The starting design was a 92-residue minibinder, modelled with two of its strands paired against the backbone of its target, a fluoroquinolone export ATP-binding protein from Eubacteriales.

Target sequence, possibly a single domain of that protein: MDSGLKNLKYLASIKQGIGADRIWECMELVGLDPNSRKPVGKYSLGMRQRLGIAQAIMENPEILILDEPMNGLDNHGVEDIRSLLLGLKKEGKTIIIASHSAEDIDILCDAVYEMDAGMIRLVR

Starting binder: MAKKKRKSPRIPIAANPDDPLAQELLKILQKVFRKFPEADREERSKKIFKAIQKFAAKHGLKAPRVEFDGGNSTFTLKKEGEPFSFEDYAKR

Here is the predicted structure of the unmutated complex.
């Protein structure tokens, strides 16, 4: 019994303060169905990315690092994750995103840095 | 425009671009991406995870101790709180 909800419940049971309502909410925020019985071992790449994001946000971290978070998502999934990240941004979280998508960067990011000849420079 | 499709990802900061911790972390992550530009997701995840653990230890932060099979695309850091440990609960 290794659905997405059960995996998150196991992790939450080890940390106090993460109740079932929070876990359910986080799954919905990333666009996963909390009622699904589908084993995590059968998740697509996009579903695994969403689950990882749900796991990350349920602990309410101050800093999030996302490595190509939109890869493997359909258009609906991209919109779900954009909305989630914009919400976290409004909460004052620090979010570092590695992305090749100019559109996602334009929508999400306050500052953009590029690697150029091994140097980091601000481009926005 | 984006013709390139090449694999030179930008690593922008969506919020708090002036946070000194975020700036230092950004440099570390960009070094990982530069050094391993063709790494698949799992290999890159291992490098990022290791770098984040080191960064967290340097700054007294908490980093995740558990990695998903196949690697992570999302990583977190907390300023406070105990690290997650299966062993702490397995003793109960």
């Amino acid at each position: 019994m290794d659905s997405g909800l059960k995996n998150l419940k196991y992790l939450a049971s080890i940390k106090q303060g993460i109740g079932a309502d929070r876990i359910w909410e986080c799954m919905e925020l990333v666009g996963l169905d909390p009622n699904s019985r589908k084993p995590v071992g059968k998740y697509s790449l996009g579903m695994r990315q969403r689950l990882g994001i749900a796991q990350a946000i349920m602990e309410n971290p101050e800093i999030l690092i996302l490595d190509e978070p939109m890869n493997g998502l359909d258009n609906h999934g991209v919109e779900d994750i954009r909305s989630l990240l914009l919400g976290l941004k409004k909460e004052g979280k620090t979010i570092i995103i590695a992305s090749h998508s100019a559109e996602d960067i334009d929508i999400l990011c306050d500052a953009v840095y590029e690697m150029d000849a091994g140097m980091i420079r601000l481009v926005r | 425009m984006a013709k390139k499709k090449r694999k030179s990802p930008r690593i922008p900061i969506a919020a708090n671009p002036d946070d000194p911790l975020a700036q230092e972390l950004l440099k570390i992550l960009q070094k990982v991406f530069r050094k391993f530009p063709e790494a698949d997701r799992e290999e890159r995840s291992k490098k990022i995870f290791k770098a984040i653990q080191k960064f967290a230890a340097k700054h007294g932060l908490k980093a995740p101790r558990v990695e998903f099979d196949g690697g992570n695309s999302t990583f977190t850091l907390k300023k406070e709180g105990e690290p997650f440990s299966f062993e702490d609960y397995a003793k109960r």

All structures and outcomes here are computer predictions, with binding judged by how a model scored the interface and nothing measured.

The binder's first strand, R10 to A14, formed backbone hydrogen bonds with target I95 and I97 on one side and target D110, A111 and Y113 on the other. Its second strand, T74 to L77, paired with target E62, I63 and I65. Two binder helices covered this sheet, laying L25, L29 and I52 against target I65, while binder R44 formed a salt bridge with target D67. Each mutation was made in the binder, on the best design so far.

## Mutant 1: P9I

Binder P9, in the loop before the first strand, only grazed target H100. Isoleucine in its place left the prediction about where it was, and the starting design was retained. The new side chain brushed target A98 and S99, probably too lightly for its hydrophobic surface to count.

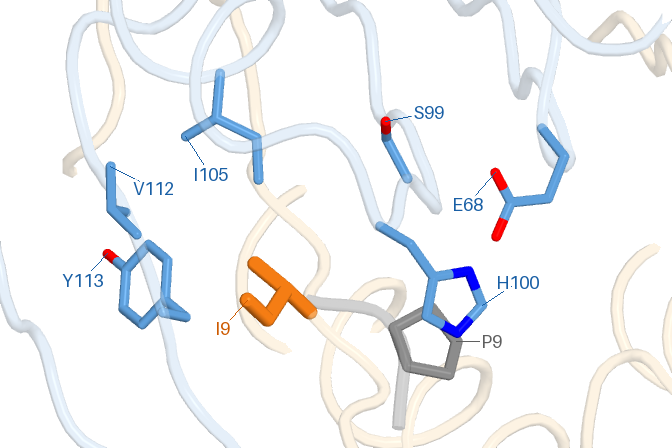
P9I, with the old side chain in gray, the new one in orange, and target E68, S99, H100, I105, V112 and Y113 in blue. In every panel, a dashed line is a polar contact in that particular model; some don't hold up in repeat predictions, and the text doesn't count them.

## Mutant 2: A15V

Just past the first strand, binder A15 rested against target K89. The valine mutant was neither superior nor inferior by the score and was set aside. V15 made only glancing contact with target I95, I96 and D110, which suggests that its extra carbons found no pocket to fill.

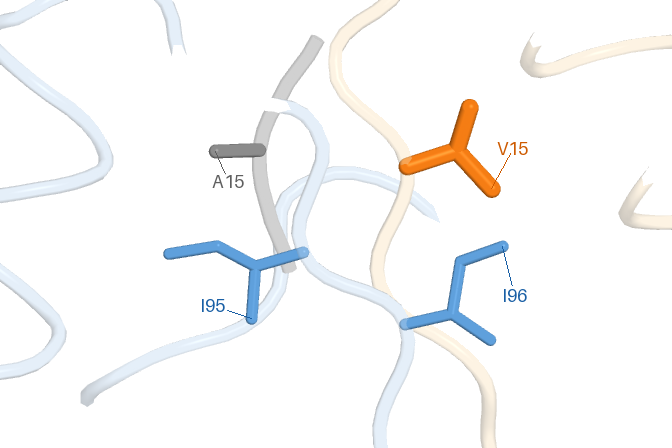
A15V near target I95 and I96, with the old binder laid onto the new pose.

## Mutant 3: Q23F

Q23F put an aromatic ring on the first helix, where the glutamine had scarcely reached target Y113. It came out level with the starting design and was not kept. F23 did pack against the tyrosine, but binder L29 and R34 lost their respective contacts with target I96 and M115, so gains and losses may have cancelled.

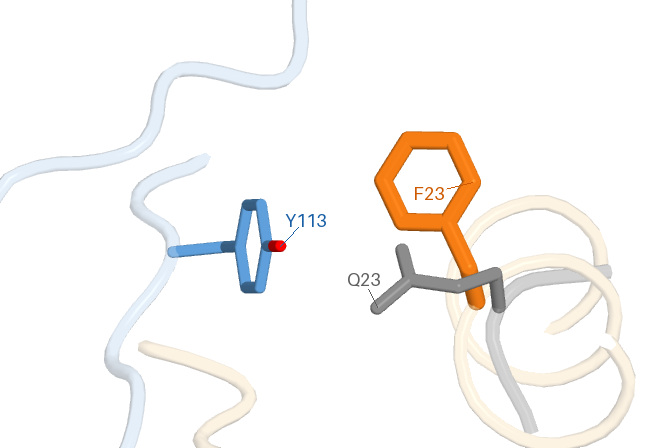
Q23F beside target Y113.

## Mutant 4: L77W

On the second strand, binder L77 made backbone hydrogen bonds with target E62 and I63, and its side chain lay against I63. With tryptophan there, the design came out far behind in the prediction and was discarded. The mutant could not be placed reliably on the target, so its contacts are unknown. Plausibly the indole was too bulky for the site and disturbed the strand pairing.

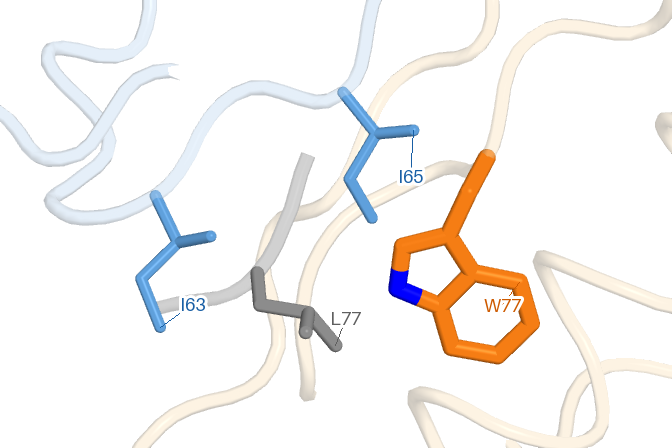
L77W near target I63 and I65, with the mutant laid onto the earlier design's pose.

## Mutant 5: P12G

Binder P12 sat in the middle of the first strand, hydrogen-bonded to the backbone of target I97 and packed against target I105, C109 and V112. The glycine mutant was superior by the score and became the best design so far.

G12 kept the backbone bond and gave up the packing. Nearby, binder K7 gained a backbone hydrogen bond to target H100, and binder S8 and P9 settled against target M115 and S99, though a few contacts elsewhere were lost. Proline restricts the backbone and lacks an amide hydrogen, making it awkward within a sheet. Its removal may have let the strand and the preceding loop fit more closely.

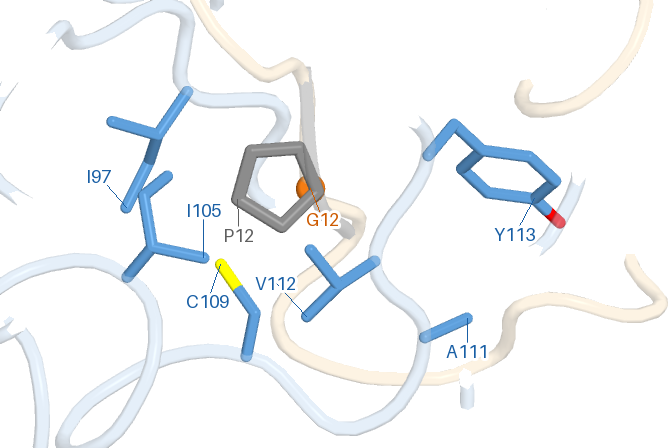
P12G among target I97, I105, C109, A111, V112 and Y113.

## Mutant 6: R44H

In the design now carrying P12G, binder R44 on the second helix still formed its salt bridge with target D67. Histidine made no appreciable difference to predicted binding, and arginine stayed. Shorter and mostly uncharged, H44 hardly reached the aspartate. Either the bridge was worth little, or new packing, such as binder L29 on target I96, made up for it.

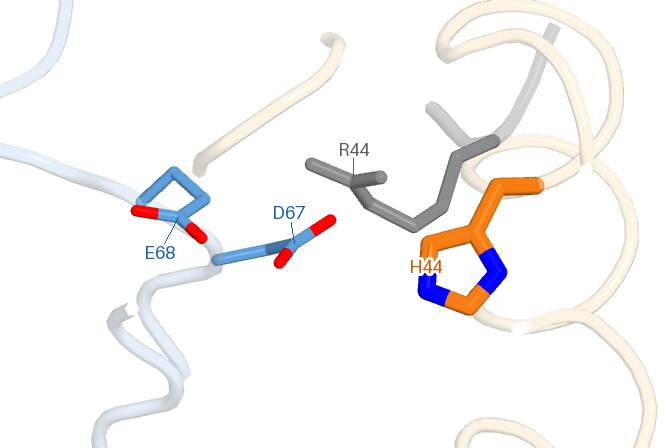
R44H near target D67 and E68.

## Mutant 7: K78Q

Binder K78, just after the second strand, hydrogen-bonded to the backbone of target E59 and leaned on target E59 and P61. Glutamine was expected neither to help nor to hurt, and it was not adopted. Q78 preserved the hydrogen bond and the contact with target P61, so the positive charge appeared dispensable.

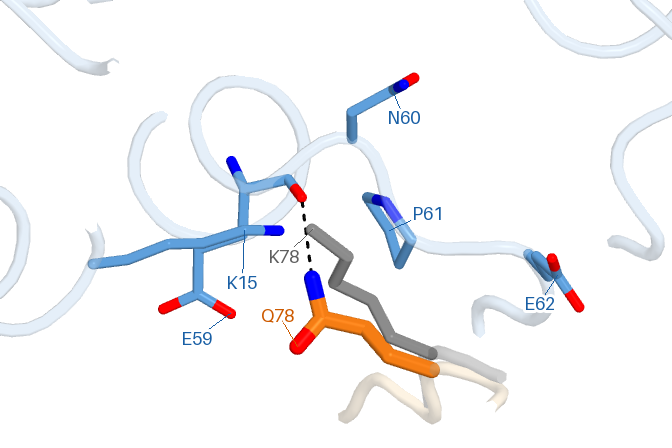
K78Q with target K15, E59, N60, P61 and E62.

## Mutant 8: L77I

L77I exchanged the second-strand leucine lying on target I63 for its beta-branched isomer. The two designs scored about alike, so leucine remained. I77 held the backbone bonds to target E62 and I63 and packed against both I63 and I65. Unlike tryptophan, an aliphatic residue of the same size seemed to fit without upsetting the pairing.

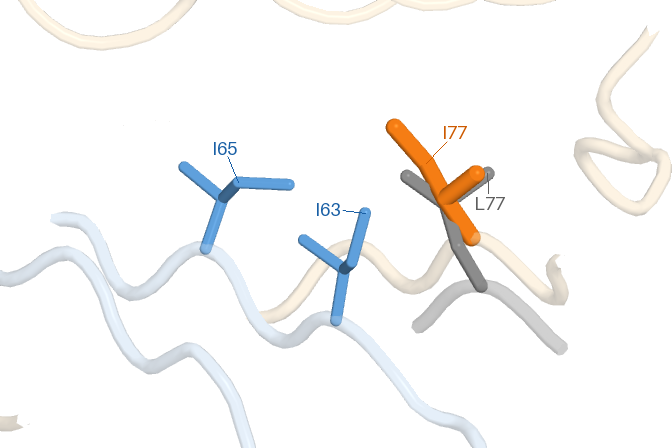
L77I against target I63 and I65.

## Mutant 9: G71P

Binder G71 lay in the loop before the second strand and had no lasting contact with the target. Swapping this flexible residue for rigid proline left the score essentially unmoved, and the mutation was dropped. P71 did not engage the target either, and restricting the backbone here apparently offered no net advantage.

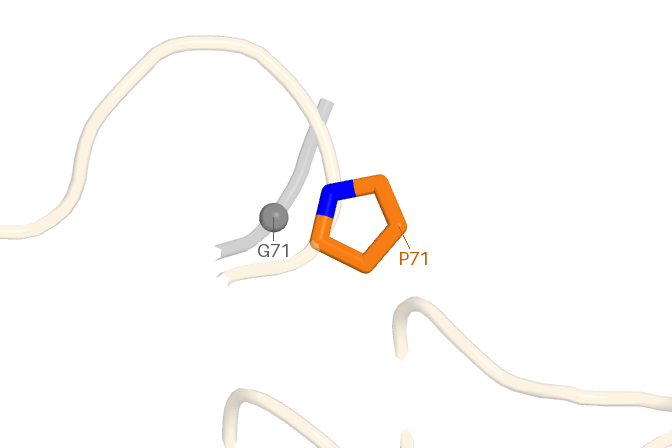
G71P, with no target residue close enough to be drawn.

## Mutant 10: K79N

The binder loop residue K79 rested on target E62. Asparagine drew level with it in the prediction and was not carried forward. N79 made a backbone hydrogen bond to the same glutamate in place of the packing. Such a bond needs no particular side chain, which may explain why the lysine was replaceable.

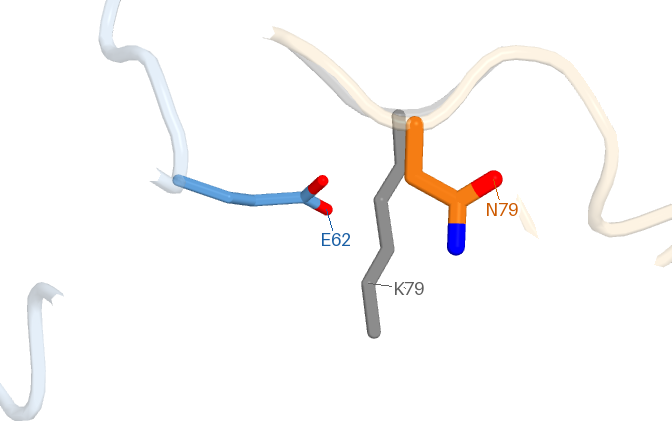
K79N beside target E62.

## Mutant 11: R92F

At the binder's C-terminus, R92 had no persistent partner on the target. Changing it to phenylalanine brought no clear change in predicted binding, and the best design so far stood. The ring did find target Y10, but a contact made by a chain end may recover little more than the cost of holding that end still.

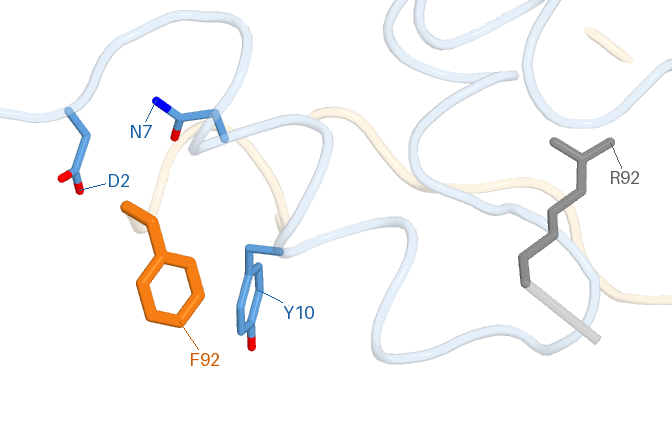
R92F near target D2, N7 and Y10, with the old binder laid onto the new pose.

## Mutant 12: F86R

F86R placed a charge on the binder's third helix, where the phenylalanine had made no stable contact with the target. By the score it was roughly a tie, and phenylalanine stayed. R86 was likewise unengaged, although nearby binder F84 gained packing on target L11 and K15. Position 86 probably lay too far outside the interface to matter.

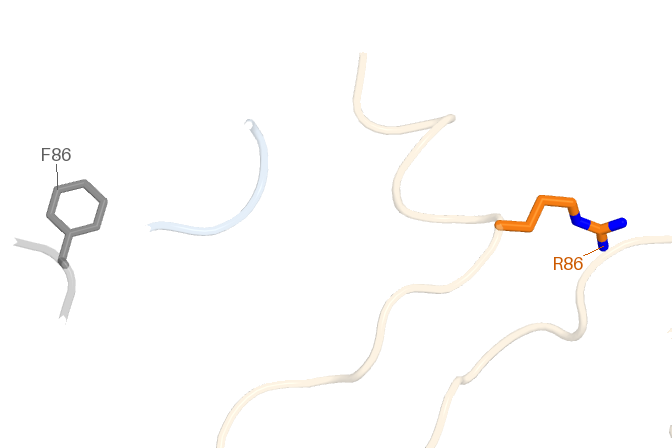
F86R, with the old binder laid onto the new pose and no target residue near enough to be drawn.

## Mutant 13: K7G

Binder K7, in the N-terminal loop, used its backbone to hydrogen-bond with target H100. The glycine mutant came out neither ahead nor behind in the prediction and was set aside. G7 made the same bond, suggesting that the lysine side chain had added little.

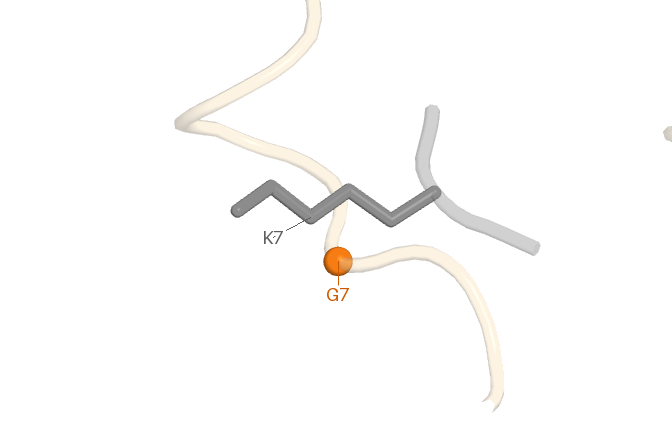
K7G, with no target residue within drawing distance.

## Mutant 14: A22I

On the first helix, the small side chain of binder A22 only just reached target T94 and I96. Isoleucine was expected to help, and A22I joined P12G in the best design so far.

I22 packed against target I63 and T94. Binder L29 regained its contact with target I96, and binder A15 formed backbone hydrogen bonds to target T94 and D110, while binder A14 lost those to target K89 and D110. The larger hydrophobic side chain probably filled a gap between the binder's helix and the target's sheet that alanine had left open.

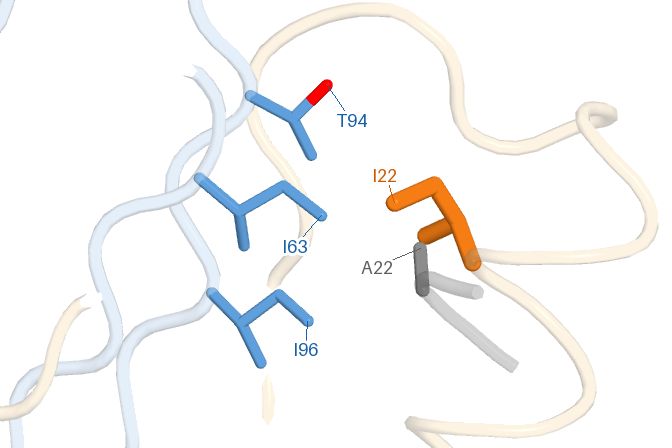
A22I against target I63, T94 and I96.

## Mutant 15: L77V

L77V shortened the second-strand side chain that rested on target I63. Against the design carrying P12G and A22I, the prediction was much the same, and leucine was retained. V77 kept that packing and both backbone bonds to target E62 and I63. The site thus seemed to accept any of the three branched aliphatic residues, though not the bulk of tryptophan.

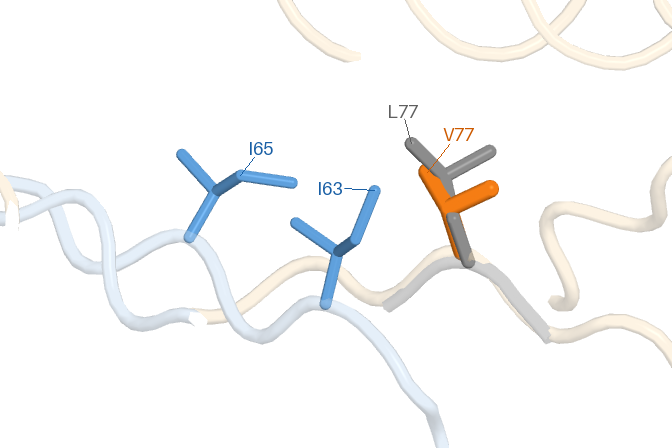
L77V near target I63 and I65.

## Mutant 16: F75Y

Binder F75, also on the second strand, met target I65 through both a backbone hydrogen bond and its ring. Tyrosine scored on a par with it and was not adopted. Y75 reproduced both interactions, so the added hydroxyl appeared to be accommodated without contributing much.

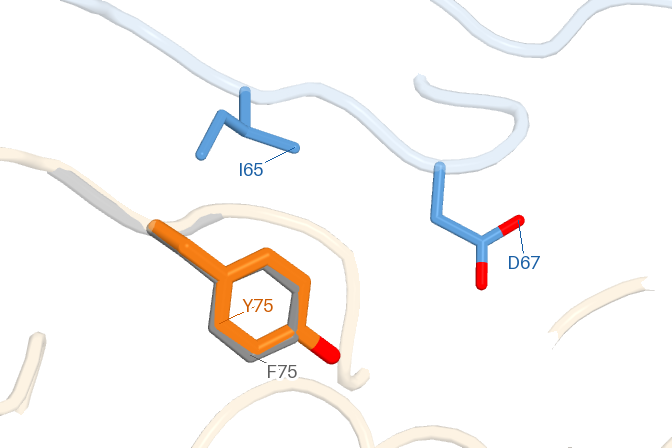
F75Y beside target I65 and D67.

## The resulting design and what the target favors

The best design overall carried P12G and A22I. It came out far ahead of the starting design in the prediction, and its interface was modelled with confidence.

Final binder: MAKKKRKSPRIGIAANPDDPLIQELLKILQKVFRKFPEADREERSKKIFKAIQKFAAKHGLKAPRVEFDGGNSTFTLKKEGEPFSFEDYAKR

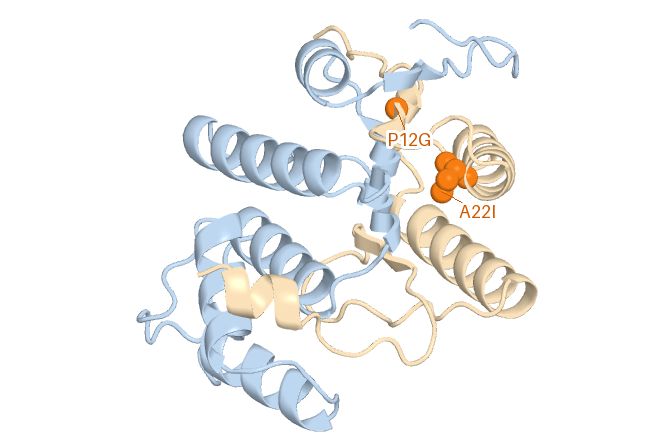
The whole final complex, with the target in pale blue, the binder in pale orange, and the side chains that differ from the start as orange spheres.

The predictions favored a binder that extended the target's sheet through backbone hydrogen bonds, from binder positions 10 to 14 and 73 to 77. Within these segments, glycine was preferred to proline at 12, even at the cost of packing. Position 75 accepted phenylalanine or tyrosine, and position 77 suited leucine, isoleucine or valine.

They also favored hydrophobic cover over target I63, I65, T94 and I96, supplied by binder I22, L25, L29 and I52, with isoleucine preferred to alanine at 22. Binder R10 formed a salt bridge with target E114, as did binder R41 and R44 with target D67, although the positive charges at binder 7, 44, 78 and 79 could each be removed with little predicted effect.

Added hydrophobic bulk at binder 9, 15, 23 or 92 earned no clear advantage. The choices to avoid, by these predictions, were proline in the middle of the first strand, too small a side chain at 22 and, above all, one as large as tryptophan at 77.